The target is a GntR family transcriptional regulator from Fusobacteriaceae.

Target sequence: MKRERTSDKVFNHIKERIIDKTWQPGDKITPELHLVEELGVSRMSVREAIEKLVALNVLVKKRGGGTFVNEMSPTDYMDELIPMLMLGGVDYKQVLEFRSAIDVLAVKLFIERAEAELFKDLRECYEEMVASRDEEEKFFELDMSFHKIICKGAENPLLHKVIGMIFSIMKGQSRDEYHKLTPDERIEEHGKILSAVEDRDIELAQLYMKRHLERSIKDLEKLK

Starting minibinder sequence: EDDDEDNTRFAIFDLYLVTFFTELIELFRDDDDSDDDDDIKTFVISLFNFFVSLAKKSSKKLSENTKDFIEIFFSNFGDPDVFESIFR

Predicted complex (target, then binder):
Amino acid sequence: MKRERTSDKVFNHIKERIIDKTWQPGDKITPELHLVEELGVSRMSVREAIEKLVALNVLVKKRGGGTFVNEMSPTDYMDELIPMLMLGGVDYKQVLEFRSAIDVLAVKLFIERAEAELFKDLRECYEEMVASRDEEEKFFELDMSFHKIICKGAENPLLHKVIGMIFSIMKGQSRDEYHKLTPDERIEEHGKILSAVEDRDIELAQLYMKRHLERSIKDLEKLK
Amino acid sequence: EDDDEDNTRFAIFDLYLVTFFTELIELFRDDDDSDDDDDIKTFVISLFNFFVSLAKKSSKKLSENTKDFIEIFFSNFGDPDVFESIFR
């Protein structure tokens, strides 16, 4: 704790070369022996740092020799970040505020990109919500499914990953009280969104989606 | 041993954050040759603010250096003027 270890110096050196883009995804990094000379450190310290970075999926060793910067997609980085960020817990109001932004973008992309079959699936999901009004658990699952169908038809892998995380969080909290307050209003709101989507009216669909989530936040606030 | 693994994991948190938001911005730049600009900007700002909010809730388990980096990084990307310069 009182001073930086030699392997930590190597670790930070490599990390900084990746952050400043001296080494880009897929690049071969400086060979171990040259790092020893460049940094004035032992070969053991270099190996230890590299092995830590390989274990963390930052670097990869390939057949034929050499150590390379791993090629990762945004969704791969998300998989590493989410557990670290979730350690502090989640405020449900913040989740709904963020959902408003996600769902507003997703409904536009759905209208622009979704196959005709997904429009039919969305209507069927809505009709099943109406039929299941008094079945609280089923109603909640269908409410979530309505938004998941929209996100699927948006054809954006990052949105898909983020919404999956969000709904996992929401499924674990407020199931019994949140959606009990105003089921008839929720049905009406989903019906308006669906009609605007079927008319391919992007501006109206986004407005109704935003209003739906804003009212959901107000309902959540009433549970105090 | 467990302490070393935890310290190592959080030692690359800034690498993951910087790389993730850089890749995210580049991904949306590649998709923004249409009428989607304002909705994409709204989404990126909201995602940034959501991650800042989650990071602040997690800060009890992060090192002070990591907490400082998170706040500086997200403060710069939460500014509409900084956001515009990155996308334009």
């Amino acid at each position: 704790m009182k001073r930086e270890r030699t392997s930590d110096k190597v670790f930070n050196h490599i990390k900084e070369r990746i952050i400043d883009k001296t080494w880009q995804p897929g690049d071969k990094i400086t060979p171990e022996l040259h790092l020893v000379e460049e940094l004035g450190v032992s070969r053991m310290s270099v190996r230890e740092a590299i092995e830590k970075l390989v274990a963390l999926n930052v670097l990869v060793k390939k057949r034929g020799g050499g150590t390379f910067v791993n090629e990762m997609s945004p969704t791969d980085y998300m998989d590493e970040l989410i557990p670290m960020l979730m350690l502090g817990g989640v405020d449900y109001k913040q989740v709904l505020e963020f959902r408003s932004a996600i769902d507003v973008l997703a409904v536009k992309l759905f209208i622009e990109r979704a196959e005709a079959e997904l429009f039919k699936d969305l209507r069927e999901c809505y009709e099943e919500m109406v039929a299941s009004r008094d079945e609280e658990e089923k109603f909640f699952e269908l409410d979530m499914s309505f938004h998941k169908i929209i996100c699927k038809g948006a054809e954006n892998p990052l949105l898909h990953k983020v919404i999956g995380m969000i709904f996992s969080i929401m499924k674990g909290q407020s199931r019994d009280e949140y959606h009990k307050l105003t089921p008839d209003e929720r049905i009406e709101e989903h019906g308006k969104i669906l009609s605007a989507v079927e008319d391919r009216d992007i501006e109206l669909a986004q407005l109704y989606m935003k209003r739906h989530l804003e009212r959901s936040i107000k309902d959540l606030e009433k549970l105090k | 041993e467990d302490d070393d693994e935890d310290n190592t994991r959080f030692a690359i948190f800034d690498l993951y954050l910087v790389t993730f938001f850089t890749e995210l911005i580049e991904l949306f730049r590649d998709d923004d040759d249409s009428d989607d600009d304002d909705d994409i900007k709204t989404f990126v700002i909201s995602l940034f603010n959501f991650f800042v909010s989650l990071a602040k809730k997690s800060s009890k388990k992060l090192s002070e250096n990591t907490k400082d980096f998170i706040e500086i990084f997200f403060s710069n990307f939460g500014d509409p003027d900084v956001f515009e310069s990155i996308f334009r």

All structures and binding effects described here come from computation, and none has been measured.

## Candidate 1

The binder edits T8→V/L17→H/S58→N, the first two in helix 1 and the last in helix 2, are predicted to weaken binding. Neither the starting design nor this candidate can be placed on the target with confidence, so no contact explains the difference. The starting design stays.

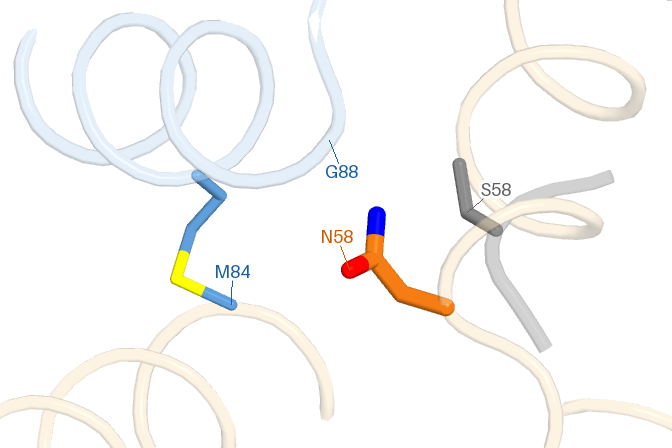
S58→N near target M84 and G88, with the old binder laid onto the new pose; the old side chain is gray, the new one orange and target residues blue. These views use one predicted model apiece and draw its polar contacts as dashes; some don't hold up in repeat predictions, and the text doesn't count them.

## Candidate 2

With D2→S/L17→M in helix 1 and K57→S in helix 2, the binder scores about level with the starting design. Two charges disappear, but the binding mode remains uncertain, and the edits are dropped.

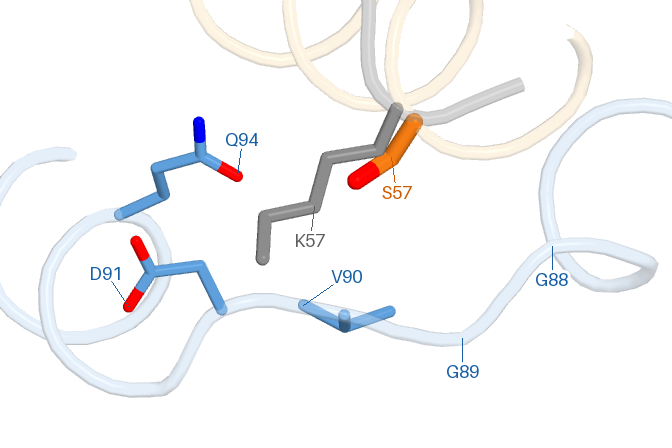
K57→S beside target G88, G89, V90, D91 and Q94.

## Candidate 3

S46→I is expected to make little difference. It puts a branched hydrophobic side chain in place of a small polar one on helix 2, yet still yields no dependable model of the complex. The starting design remains the best design so far.

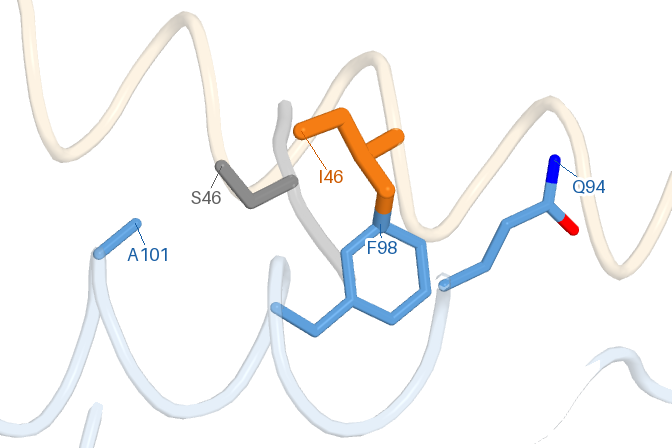
S46→I with target Q94, F98 and A101.

## Candidate 4

L15→I/L54→V/S58→K is predicted to bind better than the starting design, and a credible pose now emerges. On binder helix 1, I15 rests against target K15, I19 and V58. On helix 2, V54 meets target L85, and K58 lies against target G88.

Isoleucine and valine branch close to the backbone and may fit these hydrophobic spots more snugly than leucine, while lysine reaches farther than serine. No single edit can take the credit, and all three are carried forward.

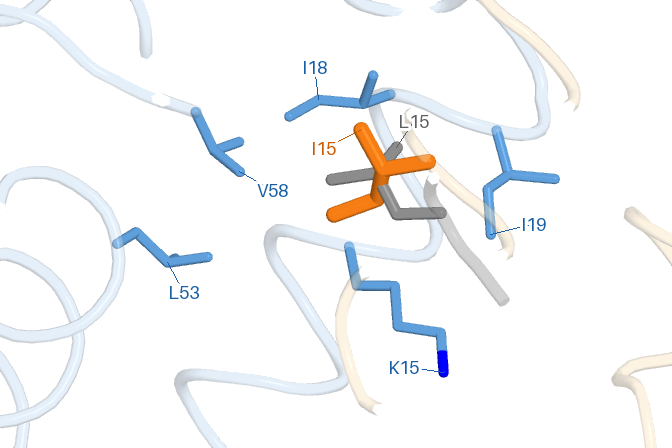
L15→I among target K15, I18, I19, L53 and V58.

## Candidate 5

Shortening a helix 1 side chain with I12→V is predicted to strengthen binding. I12 touches target F11, L56, V58 and M84, whereas V12 keeps only L56 and V58. Binder S53 also loses its hydrogen bond to target Q94.

These losses do not explain the gain, though the smaller side chain may let the helix settle more comfortably. This becomes the best design so far.

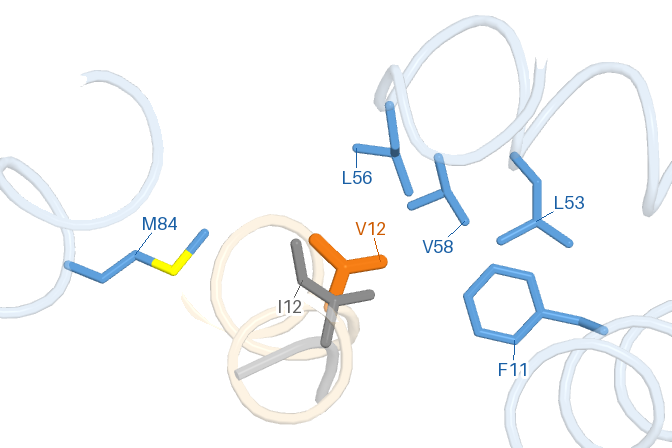
I12→V with target F11, L53, L56, V58 and M84.

## Candidate 6

T8→K/E23→L/D39→N scores above the best design so far. On helix 1, E23 only grazes target P25 and Y77, but L23 packs against P74 and Y77, whose rings plausibly suit leucine better than a charged group. Binder T19 also gains a hydrogen bond to Y77.

The other edits give up contacts. T8 brushes target L56, while K8 has no lasting partner. On helix 2, D39 forms a salt bridge with target K108 and a hydrogen bond to Q206, both of which fade to light touches with N39. The new packing may outweigh these losses, and all three edits are kept.

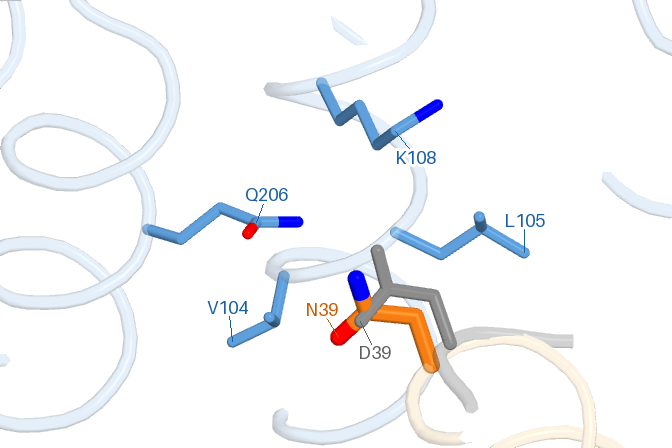
D39→N near target V104, L105, K108 and Q206.

## Candidate 7

D14→T is expected to hurt binding badly. From helix 1, D14 forms a salt bridge with target K15 and leans on I19; with threonine, the binder has no reliable pose. Threonine is neutral and less suited to a helix, and the missing charge pair is a likely cause. D14 stays.

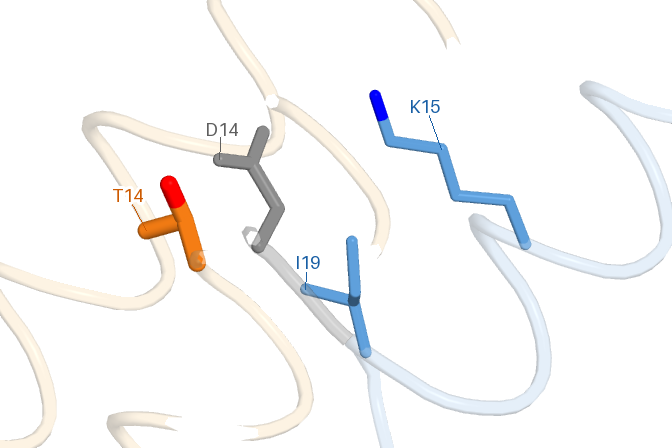
D14→T near target K15 and I19, with the candidate laid onto the earlier design's pose.

## Candidate 8

The combination T22→Q/S63→E/N65→T scores far below the best design so far. Binder T22 lies against target K21, while S63, in a loop, and N65, on helix 3, both hydrogen-bond to target E16. N65 also touches I19.

The candidate cannot be positioned confidently. A glutamate at 63 could repel E16, and threonine may not reach as asparagine does, but their effects cannot be separated. None of the edits is kept.

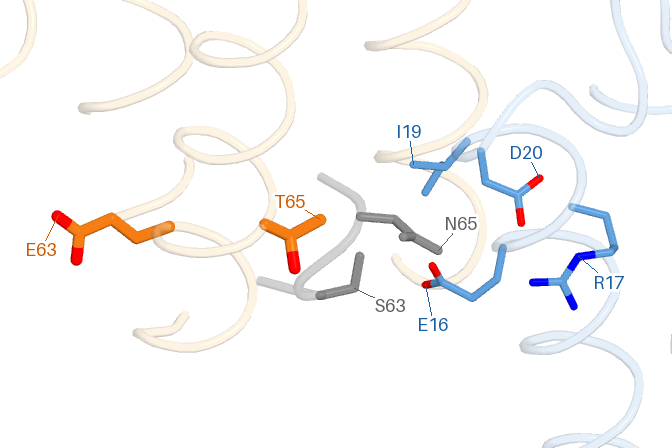
N65→T and S63→E near target E16, R17, I19 and D20, with the candidate laid onto the earlier design's pose.

## Candidate 9

F50→M/F51→Q/V54→N, all on helix 2, is predicted to bind much worse. Binder F50 packs against target L85, V90, F98 and M165, F51 against M78, L81 and L85, and V54 against L85.

Removing both rings and bringing polar amides to this oily surface probably sacrifices much hydrophobic packing. No convincing pose survives, and the candidate is set aside.

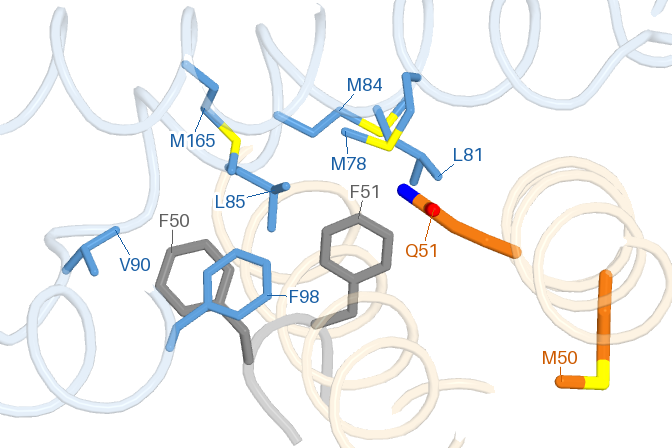
F50→M and F51→Q with target M78, L81, M84, L85, V90, F98 and M165, the candidate laid onto the earlier design's pose.

## Candidate 10

R9→I, on helix 1, leaves predicted binding essentially unchanged. The arginine skims target M84 and L87, whereas isoleucine packs against both, and binder F50 picks up target I166. Added hydrophobic contact evidently need not improve a design, and R9 is retained.

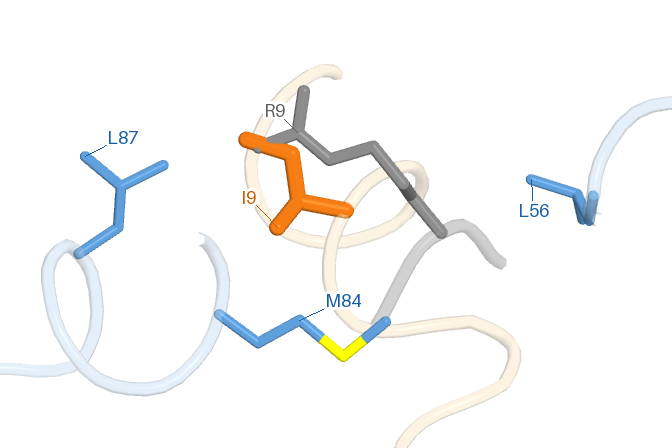
R9→I beside target L56, M84 and L87.

## Candidate 11

E5→R/L47→A/S53→L is expected to help. Position 5, on helix 1, has no persistent target contact with either residue. On helix 2, L47 touches target F98 and V162, while A47 keeps only F98, and L53 packs against target Q94, which S53 hardly reaches.

Nearby, binder F43 and F51 gain contact with F98, and F50 gains Q94 while losing M165. Alanine may make room for the rings to gather around F98, although it is not tested alone. All three edits enter the best design so far.

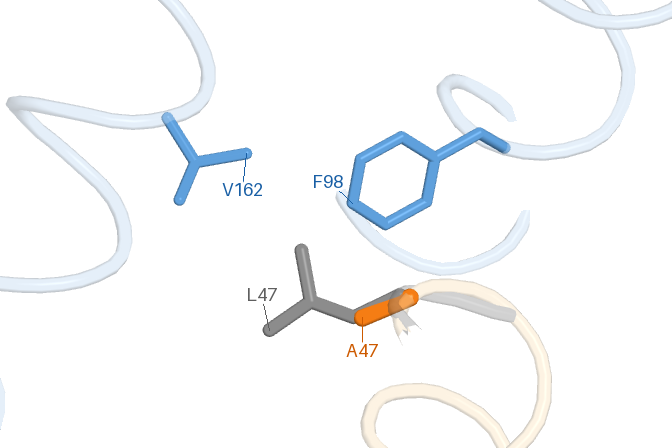
L47→A with target F98 and V162.

## Candidate 12

D14→N/F20→L/N39→Y is predicted to weaken binding sharply. Asparagine cannot make the salt bridge that D14 forms with target K15. Leucine is smaller than F20, which spans target P74, Y77, L81 and L158 from helix 1. Tyrosine adds bulk where N39 lightly touches target L105, K108 and their neighbours.

Any of these could account for the pose becoming uncertain, and the edits are discarded.

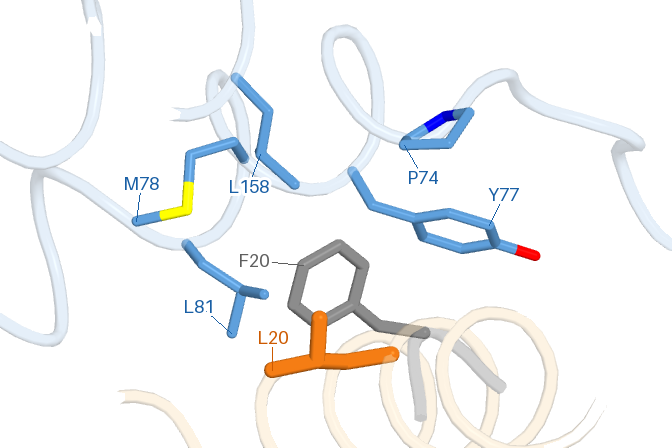
F20→L with target P74, Y77, M78, L81 and L158, the candidate laid onto the earlier design's pose.

## Candidate 13

With Y16→I/L27→I/I40→S, the binder scores well below the best design so far and lacks a trustworthy pose. Y16, on helix 1, hydrogen-bonds to the backbone of target L56 and packs against V58, M72, Y77, E80, L81 and M84. Isoleucine offers neither its ring nor its hydroxyl.

Binder L27 and I40 only brush target P74 and L105, respectively, so losing the tyrosine is the leading suspect, though effects on the binder's own fold are possible. Nothing is carried forward.

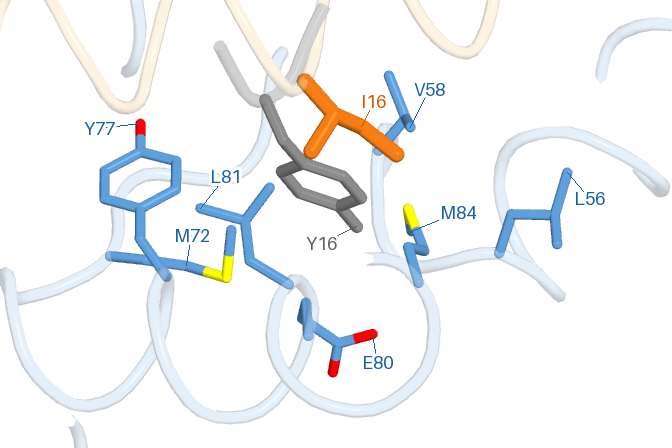
Y16→I with target L56, V58, M72, Y77, E80, L81 and M84, the candidate laid onto the earlier design's pose.

## Candidate 14

A11→G/V18→A/F20→L is expected to hurt considerably. Binder A11 sits against target F11 and makes a backbone hydrogen bond to K15, V18 covers target I19, and F20 fills the patch around target Y77.

Every edit shrinks a side chain on helix 1, and glycine may also loosen the helix. The modelled pose loses its certainty, as it did in the earlier candidate containing F20→L, and the edits are rejected.

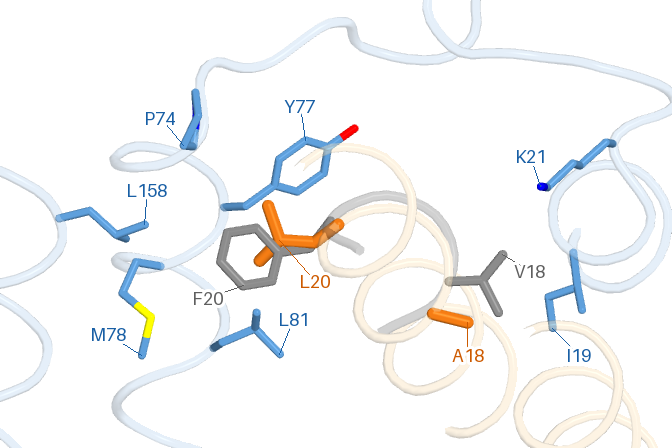
F20→L and V18→A with target I19, K21, P74, Y77, M78, L81 and L158, the candidate laid onto the earlier design's pose.

## Candidate 15

Predicted binding is far worse with V18→R/K57→I/N65→T, and no clear pose remains. Arginine brings a long, charged side chain to where V18 meets target I19. Isoleucine lacks the amine with which K57, on helix 2, can hydrogen-bond to the backbone of target G89. N65→T again puts the bond to target E16 at risk. The blame cannot be divided, and the best design so far stands.

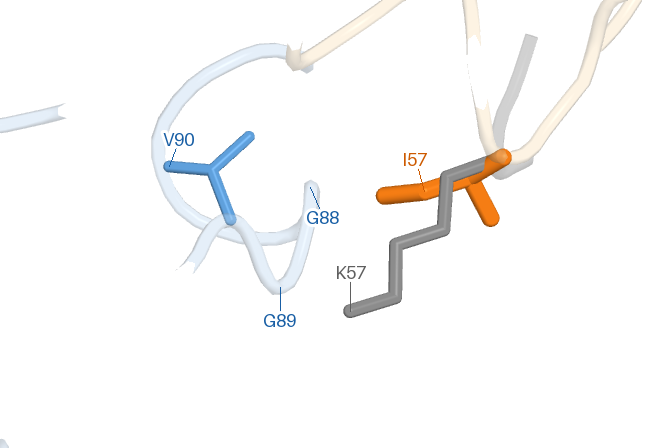
K57→I near target G88, G89 and V90, with the candidate laid onto the earlier design's pose.

## Candidate 16

A11→Y/D14→E/F50→L scores far below the best design so far, with its placement on the target unresolved. Tyrosine may be too large for the spot where A11 meets target F11 and K15. Glutamate lengthens the side chain that pairs with K15 but preserves its charge. Leucine removes the ring that F50 presents to target V90, Q94, V95 and F98. The combination is not adopted.

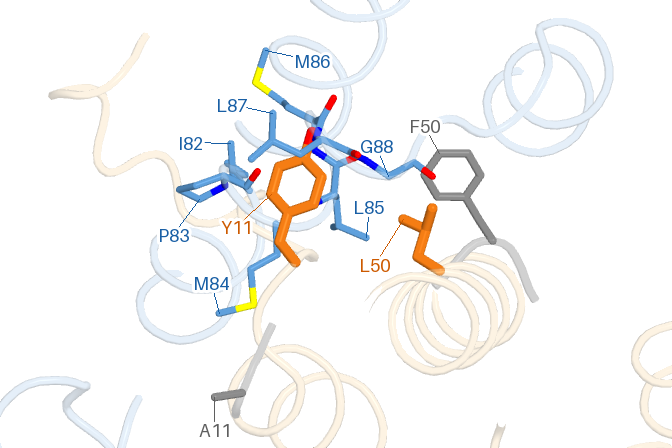
F50→L and A11→Y, with target I82 through G88 drawn and the candidate laid onto the earlier design's pose.

## Candidate 17

F43→W/F50→Y/F51→M is predicted to bind much more weakly. All three helix 2 phenylalanines contact target F98, with F43 also reaching I102, L105, L158 and L159, and F51 reaching M78, L81 and L85.

The edits look conservative, yet no well-defined pose results. Tryptophan adds bulk, tyrosine adds a hydroxyl that is costly to bury, and methionine gives up the flat ring, suggesting that shape matters here as well as hydrophobicity. The phenylalanines stay.

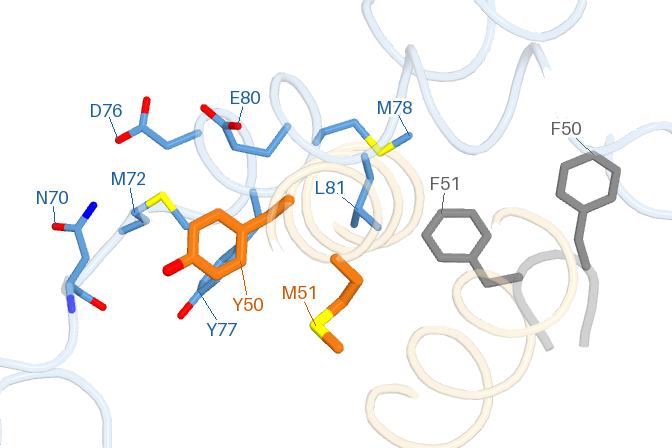
F50→Y and F51→M, with target N70, M72, D76, Y77, M78, E80 and L81 drawn and the candidate laid onto the earlier design's pose.

## Candidate 18

On its own, D14→E is predicted to strengthen binding. E14 retains the salt bridge to target K15 and now packs along that lysine instead of I19. Binder D4 and K8 gain salt bridges to target R5 and D8, respectively, although D4 also comes near the like-charged D8. Meanwhile, binder F10 loses target M84, and the hydrogen bonds from A11 to target K15 and from Y16 to target L56 disappear.

Glutamate's extra reach may let helix 1 shift while keeping its charge pair. The edit is kept, and its result suggests that candidate 16 suffered from A11→Y, F50→L or the combination.

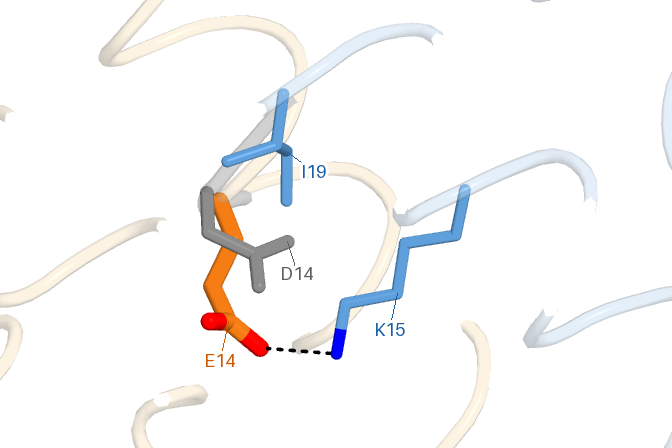
D14→E beside target K15 and I19.

## What the target wants

Candidate 18 is the best design overall. It carries E5→R/T8→K/I12→V/D14→E/L15→I/E23→L/D39→N/L47→A/S53→L/L54→V/S58→K, has a confidently modelled interface and is predicted to bind far better than the starting design.

Final sequence: EDDDRDNKRFAVFEIYLVTFFTLLIELFRDDDDSDDDDNIKTFVISAFNFFVLVAKKKSKKLSENTKDFIEIFFSNFGDPDVFESIFR

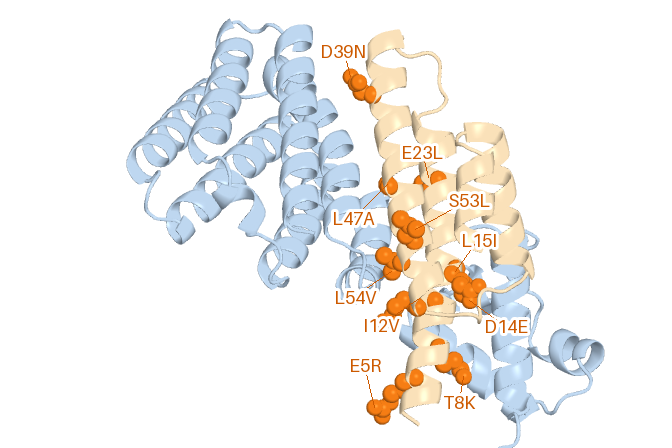
The final complex, with the target pale blue, the binder pale orange and side chains that differ from the start as orange spheres.

The predictions favor an aromatic centre spread over two binder helices. Y16 and F20 cover the target around Y77 and L81, while F43, F50 and F51 surround target F98. Compact hydrophobic residues fit beside them: A11 against target F11, V12 against L56 and V58, I15 and V18 against I19, A47 against F98 and V54 against L85. Leucines at 23 and 53 extend the packing to target P74 and Q94.

Around the edge, the models favor an acid at binder position 14, preferably glutamate, facing target K15. They also retain hydrogen bonds from binder S63 and N65 to target E16, and from K57 and K58 to the target backbone at G89 and L87.

The predictions argue against neutralizing position 14, replacing the central aromatics, putting polar groups against target L85 or an acid beside target E16. Most of these warnings, like several of the gains, rest on combined edits, so the evidence for any one position is limited.